# Antibody Fv mutants against a Nonomuraea Ig-like domain-containing protein

Target, an Ig-like domain-containing protein from Nonomuraea: MVGWCIAVLGAAMLAAPSTQAAGGYICVTGEFSQGRVSAENCAGNGLRDVTVIIWYGDAGTYTCRNATFYPLASHLEATGCAV

Starting Fv, with heavy and light chains each numbered sequentially: VH: DVQLQESGPSLVKPSQTLSLTCSVTGDSITSGFWSWIRKFPGNRLEYMGFVTSRGNTDYNPSLKSRISITRDTSKNQYYLDLNSVTTEDTATYYCANTFRGYWGQGTLVTVSA VL: DIVLTQSPATLSVTPGNSVSLSCRASQSILSILHWYQQKSHESPRLLIKYASTLESGIPSRFSGSGSGTDFTLSINSVETEDFGMYFCQQLLSPPPTFGGGTKLEIK

Here is the predicted structure of the unmutated complex.
């Protein structure tokens, strides 16, 4: 079973495909290459099936299957990403 | 609880620099984005800019080189400097973290001779 | 800049009735839109995130809908405490921009 809506790190929640918009990030800068996003100065939450918005750099909106957020650095690494 | 509080002068003369302080309690300004927003007479809101967790800034192009947002992480404060003000800069100024929905109470700054 | 147009500018309603407030974007903002309430002499209060997600602590009579360019804030059975200004904000593209607001007032 794949978890579709986890809004808080460490809290496991098994759900149908999520209708909630809670899983997402807005980032000041970022790069997209080969299905991966590496982004800086991000705010947001979510581990799976997140929307990632990049304002500058490879600007755009990405849907990513997996995300790891590093809160001290405000850095996001996301994978399984598509435009 | 996170609280934001604006402080600074309520009256500034044209051509001077408007300088405001936002004091933040309950969260660190090295986490998230910390913004300045103003509300003009007539209720128009304008996003002015922010400083990031790492100290980078992003400014509304309409304010171009007139604006500077800085911070002091040891005091957990961030600042607005708006140069060369005119009466059109009269507004209520808010500090905010709009990603988290936190706003200060606002401070009215009047630009008048 | 992405322009948000709110309508109507003023909405008069009798408490107990339901209302809908409109926010229209000049280009698609997907669902990246927040709704705020600002009562007299108070700071803005976040009501709705991402078009439809109710912020914690906000009464369930508030709801949001829409995507793309057309967004709606609905208040089911307006209470006297709900009167004030309502703003939408987009965060998809810098600079973040706000709508001109809708004043909700007693009829």
């Amino acid at each position: 079973m794949v978890g579709w809506c986890i809004a808080v790190l460490g809290a496991a929640m098994l759900a149908a495909p999520s209708t909630q918009a809670a899983g997402g990030y807005i980032c000041v800068t970022g790069e997209f290459s080969q299905g991966r996003v590496s982004a800086e100065n991000c705010a947001g939450n979510g581990l799976r099936d997140v929307t990632v918005i990049i304002w500058y750099g490879d600007a755009g909106t990405y849907t990513c299957r997996n995300a790891t957020f590093y809160p001290l650095a405000s850095h996001l690494e996301a994978t399984g990403c598509a435009v | 609880d996170v609280q934001l509080q604006e402080s600074g002068p309520s009256l500034v003369k044209p051509s001077q620099t408007l300088s405001l302080t936002c004091s933040v309690t309950g969260d660190s300004i090295t986490s998230g984005f910390w913004s300045w927003i103003r509300k003009f007479p007539g209720n128009r809101l304008e996003y002015m800019g922010f400083v990031t967790s790492r100290g980078n800034t992003d400014y509304n192009p309409s304010l171009k080189s007139r604006i500077s947002i800085t911070r002091d992480t040891s005091k957990n404060q961030y600042y607005l400097d708006l140069n060369s003000v005119t009466t059109e800069d009269t507004a209520t100024y808010y500090c905010a973290n709009t990603f988290r929905g936190y706003w200060g109470q606002g401070t009215l700054v009047t630009v008048s001779a | 800049d992405i322009v948000l147009t709110q309508s109507p500018a003023t909405l008069s309603v009798t408490p107990g009735n339901s209302v809908s407030l409109s926010c229209r974007a000049s280009q698609s903002i997907l669902s990246i839109l927040h709704w705020y309430q600002q009562k007299s002499h108070e700071s803005p209060r976040l009501l709705i995130k991402y078009a439809s997600t109710l912020e914690s602590g906000i009464p369930s009579r508030f709801s949001g809908s829409g995507s793309g360019t057309d967004f709606t804030l609905s208040i089911n059975s307006v209470e006297t405490e709900d009167f004030g200004m309502y703003f939408c904000q987009q965060l998809l593209s810098p600079p973040p921009t706000f709508g001109g607001g809708t004043k909700l007032e007693i009829k």

All structures and effects described here are computational predictions, judged at the binding interface, and none has been measured.

Mutant 1. Lysine in place of light Pro94, in CDR-L3, scores far below the parent sequence, which at this point is the starting Fv. The proline packs against Trp55 and Tyr56, neighbours in a target loop, whereas with lysine the model finds no reliable binding position. A flexible, charged side chain is probably a poor substitute for a compact ring against these aromatics. Pro94 stays.

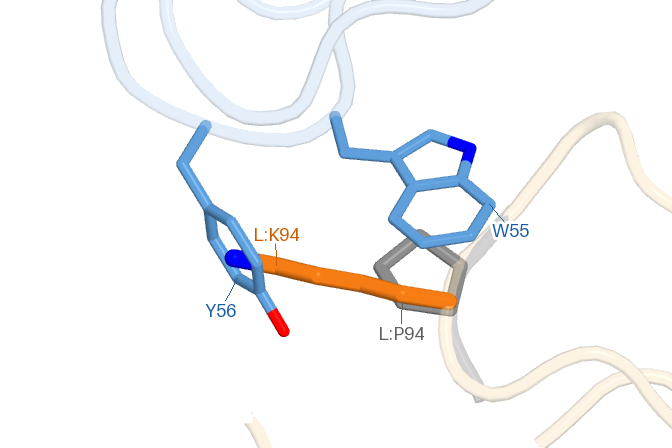
Lysine in place of light Pro94, laid onto the parent's pose beside target Trp55 and Tyr56, with the old side chain gray, the new one orange and the target's residues blue. Each close-up shows one of several predicted models, with close polar atoms joined by dashes; the discussion ignores those that don't recur across predictions.

Mutant 2. With isoleucine in place of light Pro94, the Fv is expected to be a weaker binder than the parent sequence. The proline's packing on target Trp55 and Tyr56 again gives way to an uncertain placement. Isoleucine is nonpolar, so hydrophobicity alone seems insufficient. Proline's ring shape, or its restraint on the loop backbone, may be what matters, and it is kept.

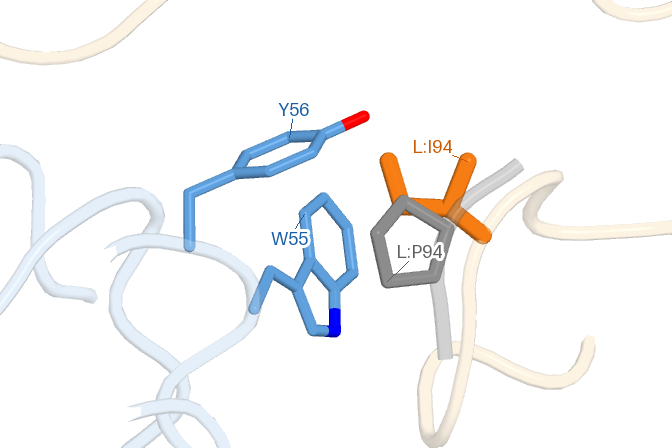
Isoleucine in place of light Pro94, with target Trp55 and Tyr56.

Mutant 3. Arginine in place of heavy Ser31, in CDR-H1, scores about level with the parent sequence. The serine has no consistent contact with the target, while the arginine lies against target Leu72 and the Fv shifts position. The added contact brings no net benefit, and the mutation is not kept.

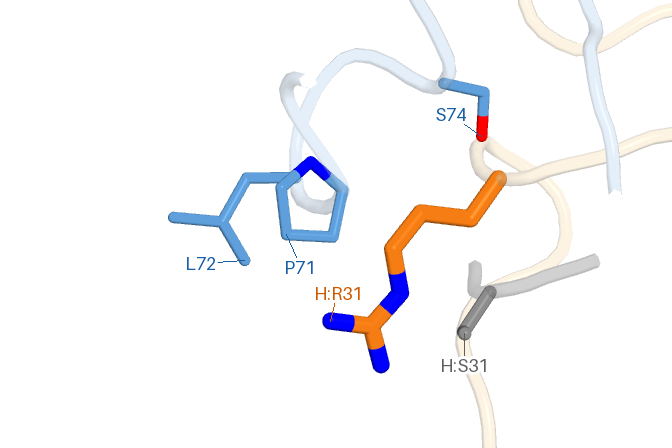
Arginine in place of heavy Ser31, with target Pro71, Leu72 and Ser74.

Mutant 4. Arginine in place of light Tyr50, in CDR-L2, together with leucine in place of light Pro94, makes the Fv far less likely to bind, by the model. In the parent sequence, the tyrosine rests on target Ala21 and the proline on Trp55 and Tyr56. The mutant cannot be placed with confidence. Losing the proline could account for this, given mutants 1 and 2, but the arginine's share is unknown. Both mutations are dropped.

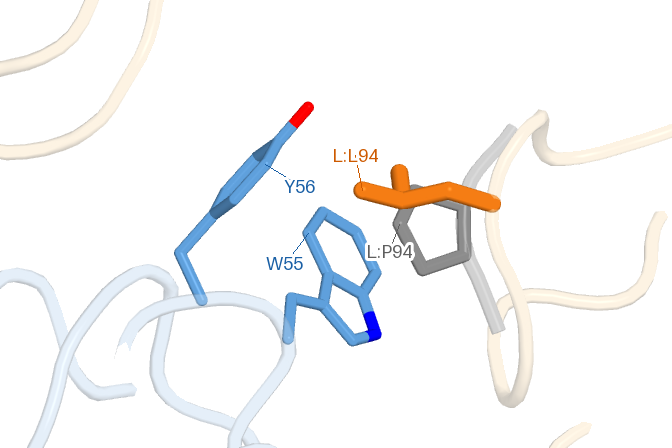
Leucine in place of light Pro94, with target Trp55 and Tyr56.

Mutant 5. Asparagine in place of heavy Asp58, in CDR-H2, and phenylalanine in place of light Leu92, in CDR-L3, leave the predicted binding essentially unchanged. Like the aspartate, the asparagine hydrogen-bonds to target Tyr56 and packs against it, so that contact appears not to need a charge. Leu92 packs on target Ile53 and makes a backbone hydrogen bond to Trp55, while the phenylalanine here only grazes Ile53, Trp55 and Thr61. Neither mutation is carried forward.

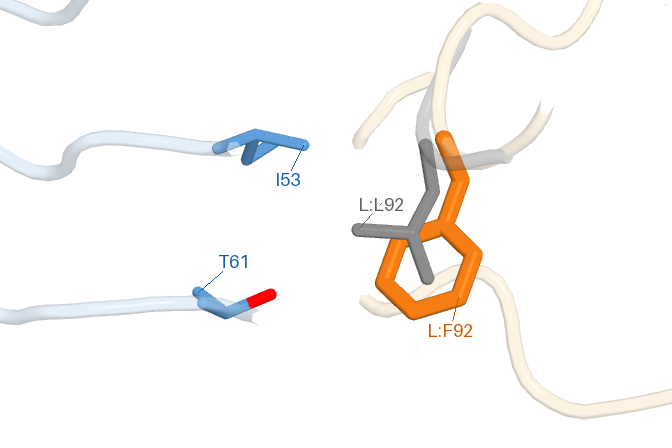
Phenylalanine in place of light Leu92, with target Ile53 and Thr61.

Mutant 6. Valine in place of heavy Thr52, in CDR-H2, combined with phenylalanine in place of light Leu92, scores above the parent sequence. The threonine only brushes target Val28 and Asn41, but the valine, with a methyl where the hydroxyl was, packs on Asn41. This time the phenylalanine retains the leucine's packing on Ile53 and backbone hydrogen bond to Trp55. Heavy Phe33 also gains contact with target Ala43. Closer nonpolar packing is a plausible cause, although neither mutation is tested alone. The pair enters the parent sequence.

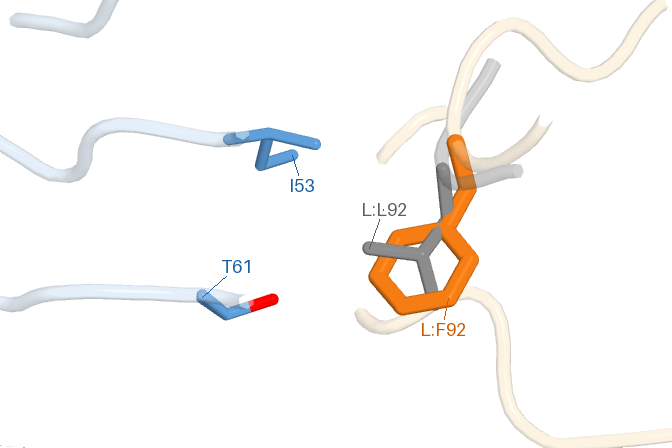
Phenylalanine in place of light Leu92, shown with target Ile53 and Thr61.

Mutant 7. With serine in place of heavy Phe33, in CDR-H1, the Fv is about as likely to bind as the parent sequence, by the model. The ring covers target Val28, Asn41, Cys42 and Ala43, and the serine holds none of these contacts. The Fv moves, and light Phe92 loses its backbone hydrogen bond to Trp55. In exchange, heavy Ser53 makes a backbone hydrogen bond to Asn41, heavy Phe99 reaches Val28 and light Ile32 packs on Ile26. These gains may offset the missing ring. Phe33 is retained.

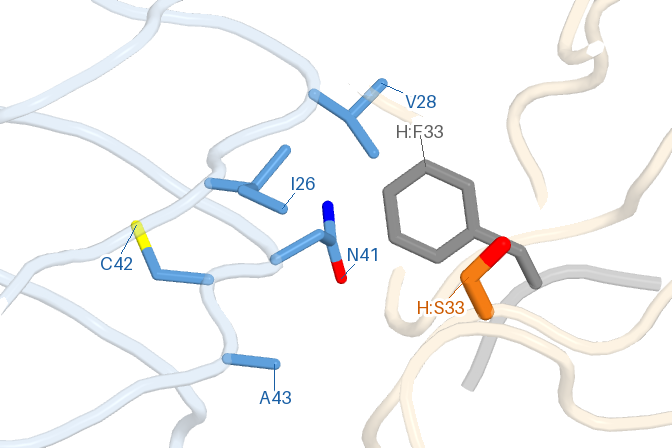
Serine in place of heavy Phe33, with target Ile26, Val28, Asn41, Cys42 and Ala43.

Mutant 8. Lysine in place of light Phe92 scores much the same as the parent sequence. Packing on target Ile53 and the backbone hydrogen bond to Trp55 fade to glancing contacts with those residues and Thr61, while heavy Asn56 picks up packing on target Asn41. Position 92 thus seems to tolerate quite different side chains. The parent keeps its phenylalanine.

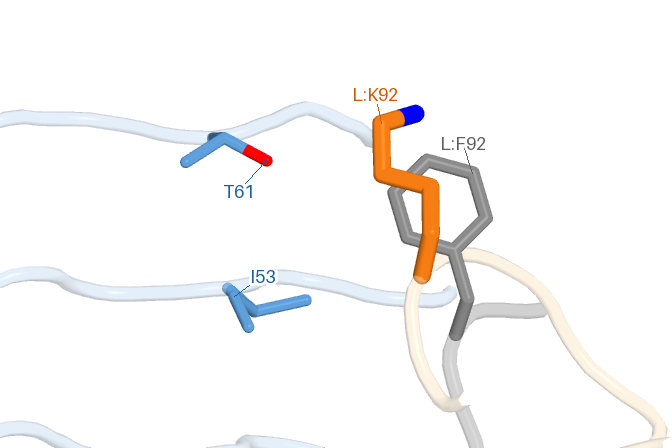
Lysine in place of light Phe92, with target Ile53 and Thr61.

Mutant 9. An Fv with leucine in place of light Pro96, in CDR-L3, is expected to be a stronger binder than the parent sequence. Both residues pack on target Trp55, and the only other change is that heavy Phe33 loses contact with Cys42. The contacts do not explain the gain, though the larger leucine may fit the indole ring more closely. Leu96 is carried forward.

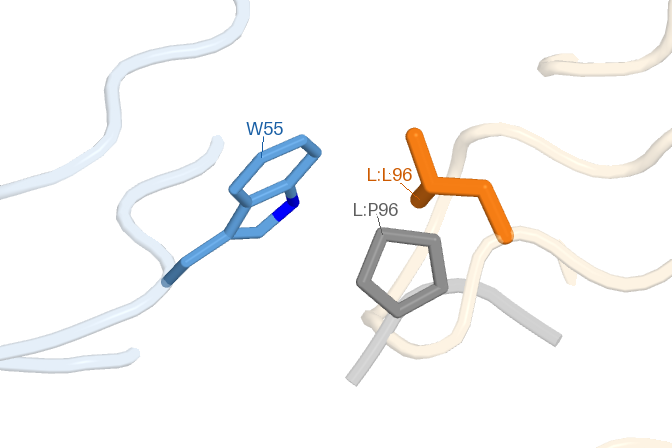
Leucine in place of light Pro96, with target Trp55.

Mutant 10. Glutamine in place of light Phe92 and asparagine in place of light Pro94 together score far below the parent sequence. Before, Phe92 packs on target Ile53 and hydrogen-bonds through the backbone to Trp55, on which Pro94 also rests. With the two polar amides, no dependable complex emerges. Position 92 accepts lysine and every mutant lacking Pro94 falls behind, so the proline's loss is the likelier cause, though it is not isolated here. Neither mutation is kept.

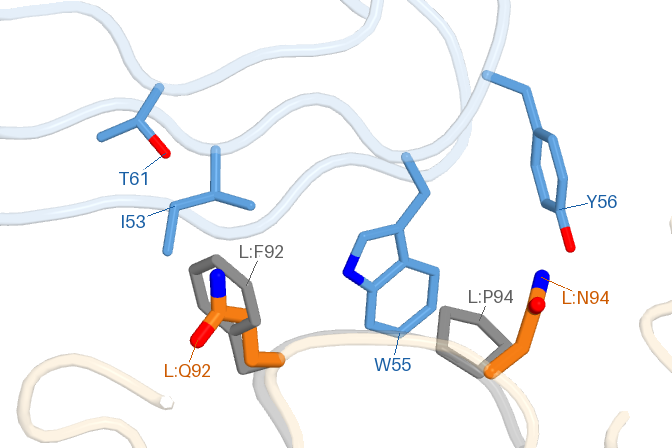
Glutamine in place of light Phe92 and asparagine in place of light Pro94, laid onto the parent's pose with target Ile53, Trp55, Tyr56 and Thr61.

Mutant 11. Arginine in place of light Leu91, in CDR-L3, leaves the Fv less likely to bind, by the model. Leucine and arginine alike make only marginal contact with target Ile26 and Trp55, and heavy Asp58 even gains packing on Tyr56. No lost contact accounts for the drop, but an unpaired charge beside this nonpolar surface may be costly. Leu91 remains.

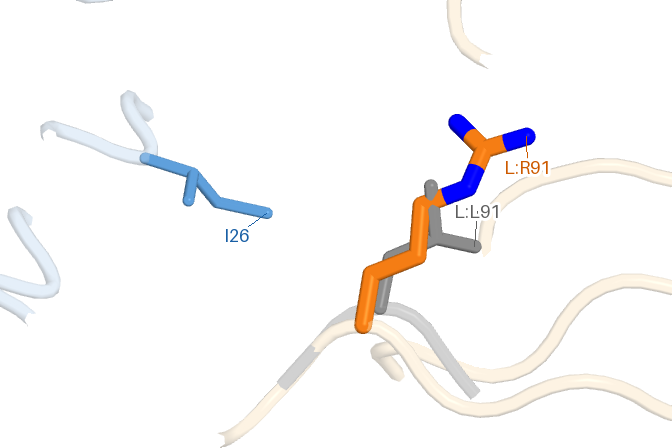
Arginine in place of light Leu91, with target Ile26.

Mutant 12. Tyrosine in place of heavy Phe33 is expected to give a weaker binder than the parent sequence. The phenylalanine now packs on target Val28, Ala43 and Trp55. The tyrosine packs on Val28 and Asn41 instead, and hydrogen-bonds to the backbone of Ile26 and Asn41. Heavy Asp58 gains packing on Tyr56, but heavy Arg54 loses a salt bridge with target Glu40. The new hydrogen bonds apparently do not repay the lost contacts and the cost of taking a hydroxyl out of water. The mutation is dropped.

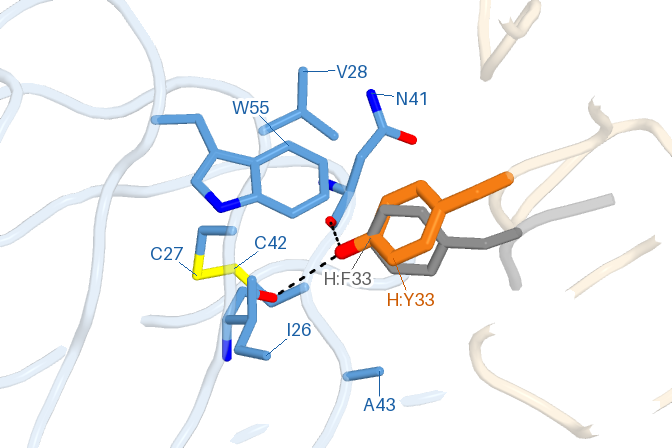
Tyrosine in place of heavy Phe33, with target Ile26, Cys27, Val28, Asn41, Cys42, Ala43 and Trp55.

Mutant 13. With arginine in place of heavy Asn56, in CDR-H2, the Fv scores above the parent sequence. The asparagine scarcely reaches target Asn41, whereas the arginine packs on Val28 in a target strand, and heavy Asp58 gains packing on Tyr56. No salt bridge appears, so the benefit probably comes from arginine's length and nonpolar stem. Arg56 joins the parent sequence.

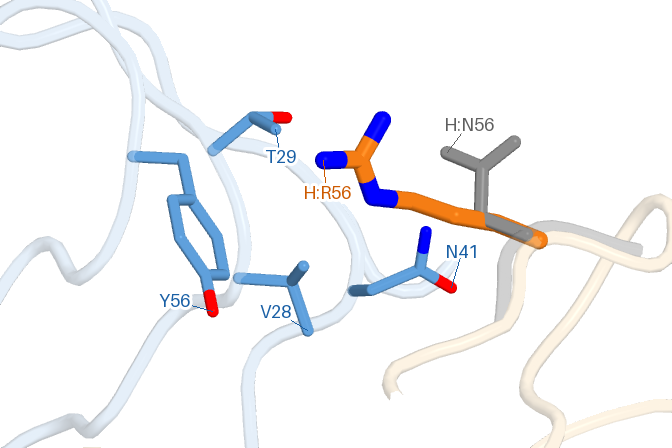
Arginine in place of heavy Asn56, with target Val28, Thr29, Asn41 and Tyr56.

Mutant 14. Serine in place of heavy Asp58 scores below the parent sequence. It preserves the hydrogen bond to target Tyr56 but no longer packs against that residue, and the Fv shifts. Asparagine keeps both interactions in mutant 5, which suggests that this position needs enough bulk to lie against the tyrosine as well as a polar group. Asp58 stays.

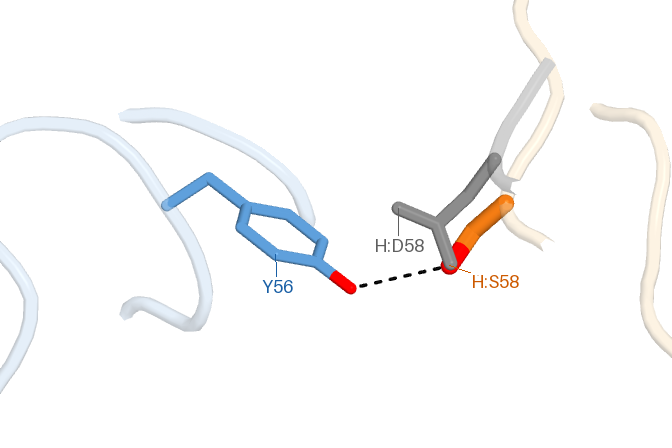
Serine in place of heavy Asp58, with target Tyr56.

Mutant 15. Glutamate in place of heavy Phe33 is expected to make a far weaker binder than the parent sequence. Packing on target Val28, Ala43 and Trp55 disappears, and the glutamate finds no lasting partner. The Fv repositions, with heavy Gly32 making a backbone hydrogen bond to Asn41, and light Ile32 and Tyr50 packing on Ile26. Since serine is tolerated in an earlier parent, the penalty may owe more to a charge facing a nonpolar patch than to the missing ring. Phe33 is kept.

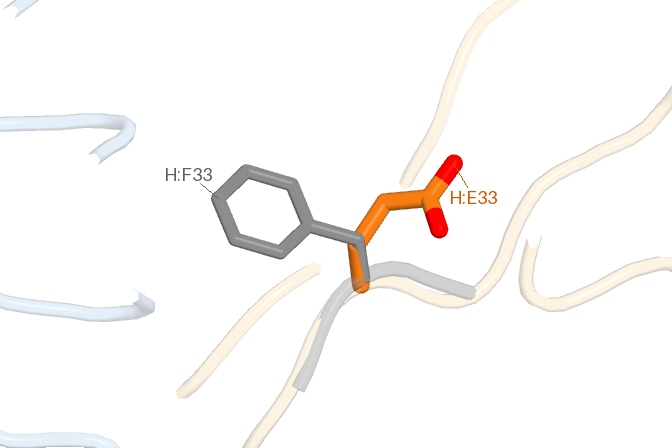
Glutamate in place of heavy Phe33, with the parent laid onto the mutant's pose and no target residue near enough to draw.

The best design is mutant 13, which carries heavy Val52 and Arg56 and light Phe92 and Leu96. It scores far above the starting Fv, and its interface is predicted with confidence.

Final sequence: VH: DVQLQESGPSLVKPSQTLSLTCSVTGDSITSGFWSWIRKFPGNRLEYMGFVVSRGRTDYNPSLKSRISITRDTSKNQYYLDLNSVTTEDTATYYCANTFRGYWGQGTLVTVSA VL: DIVLTQSPATLSVTPGNSVSLSCRASQSILSILHWYQQKSHESPRLLIKYASTLESGIPSRFSGSGSGTDFTLSINSVETEDFGMYFCQQLFSPPLTFGGGTKLEIK

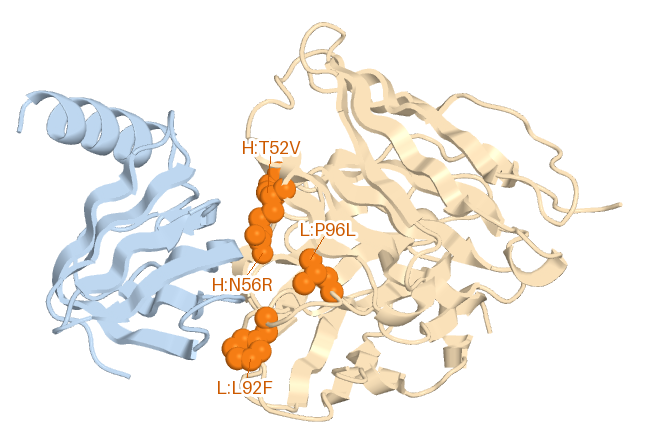
The final complex, with the target pale blue, the Fv pale orange and the side chains that differ from the start as orange spheres.

Against this target, the predictions favor nonpolar packing around Trp55 and the strand residues Ile26, Val28, Ala43 and Ile53. Trp55 is enclosed by heavy Phe33, Phe50 and Phe99 and by light Pro94 and Leu96. The phenylalanines also cover Ile26, Val28 and Ala43 between them, though heavy 50 and 99 are never varied. Light 94 is best left as proline, and light 96 does better as leucine. Light Ile32 and Phe92 cover Ile53, with position 92 fairly permissive.

In CDR-H2, the model favors a long side chain at heavy 56 to reach target Val28, and a residue such as aspartate at heavy 58 that both hydrogen-bonds to Tyr56 and packs on it. Target Asn41 is met by packing from heavy Val52 and hydrogen bonds from heavy Ser53. The predictions weigh against replacing light Pro94, putting arginine at light 91, putting tyrosine or especially glutamate at heavy 33, and shortening heavy 58 to serine.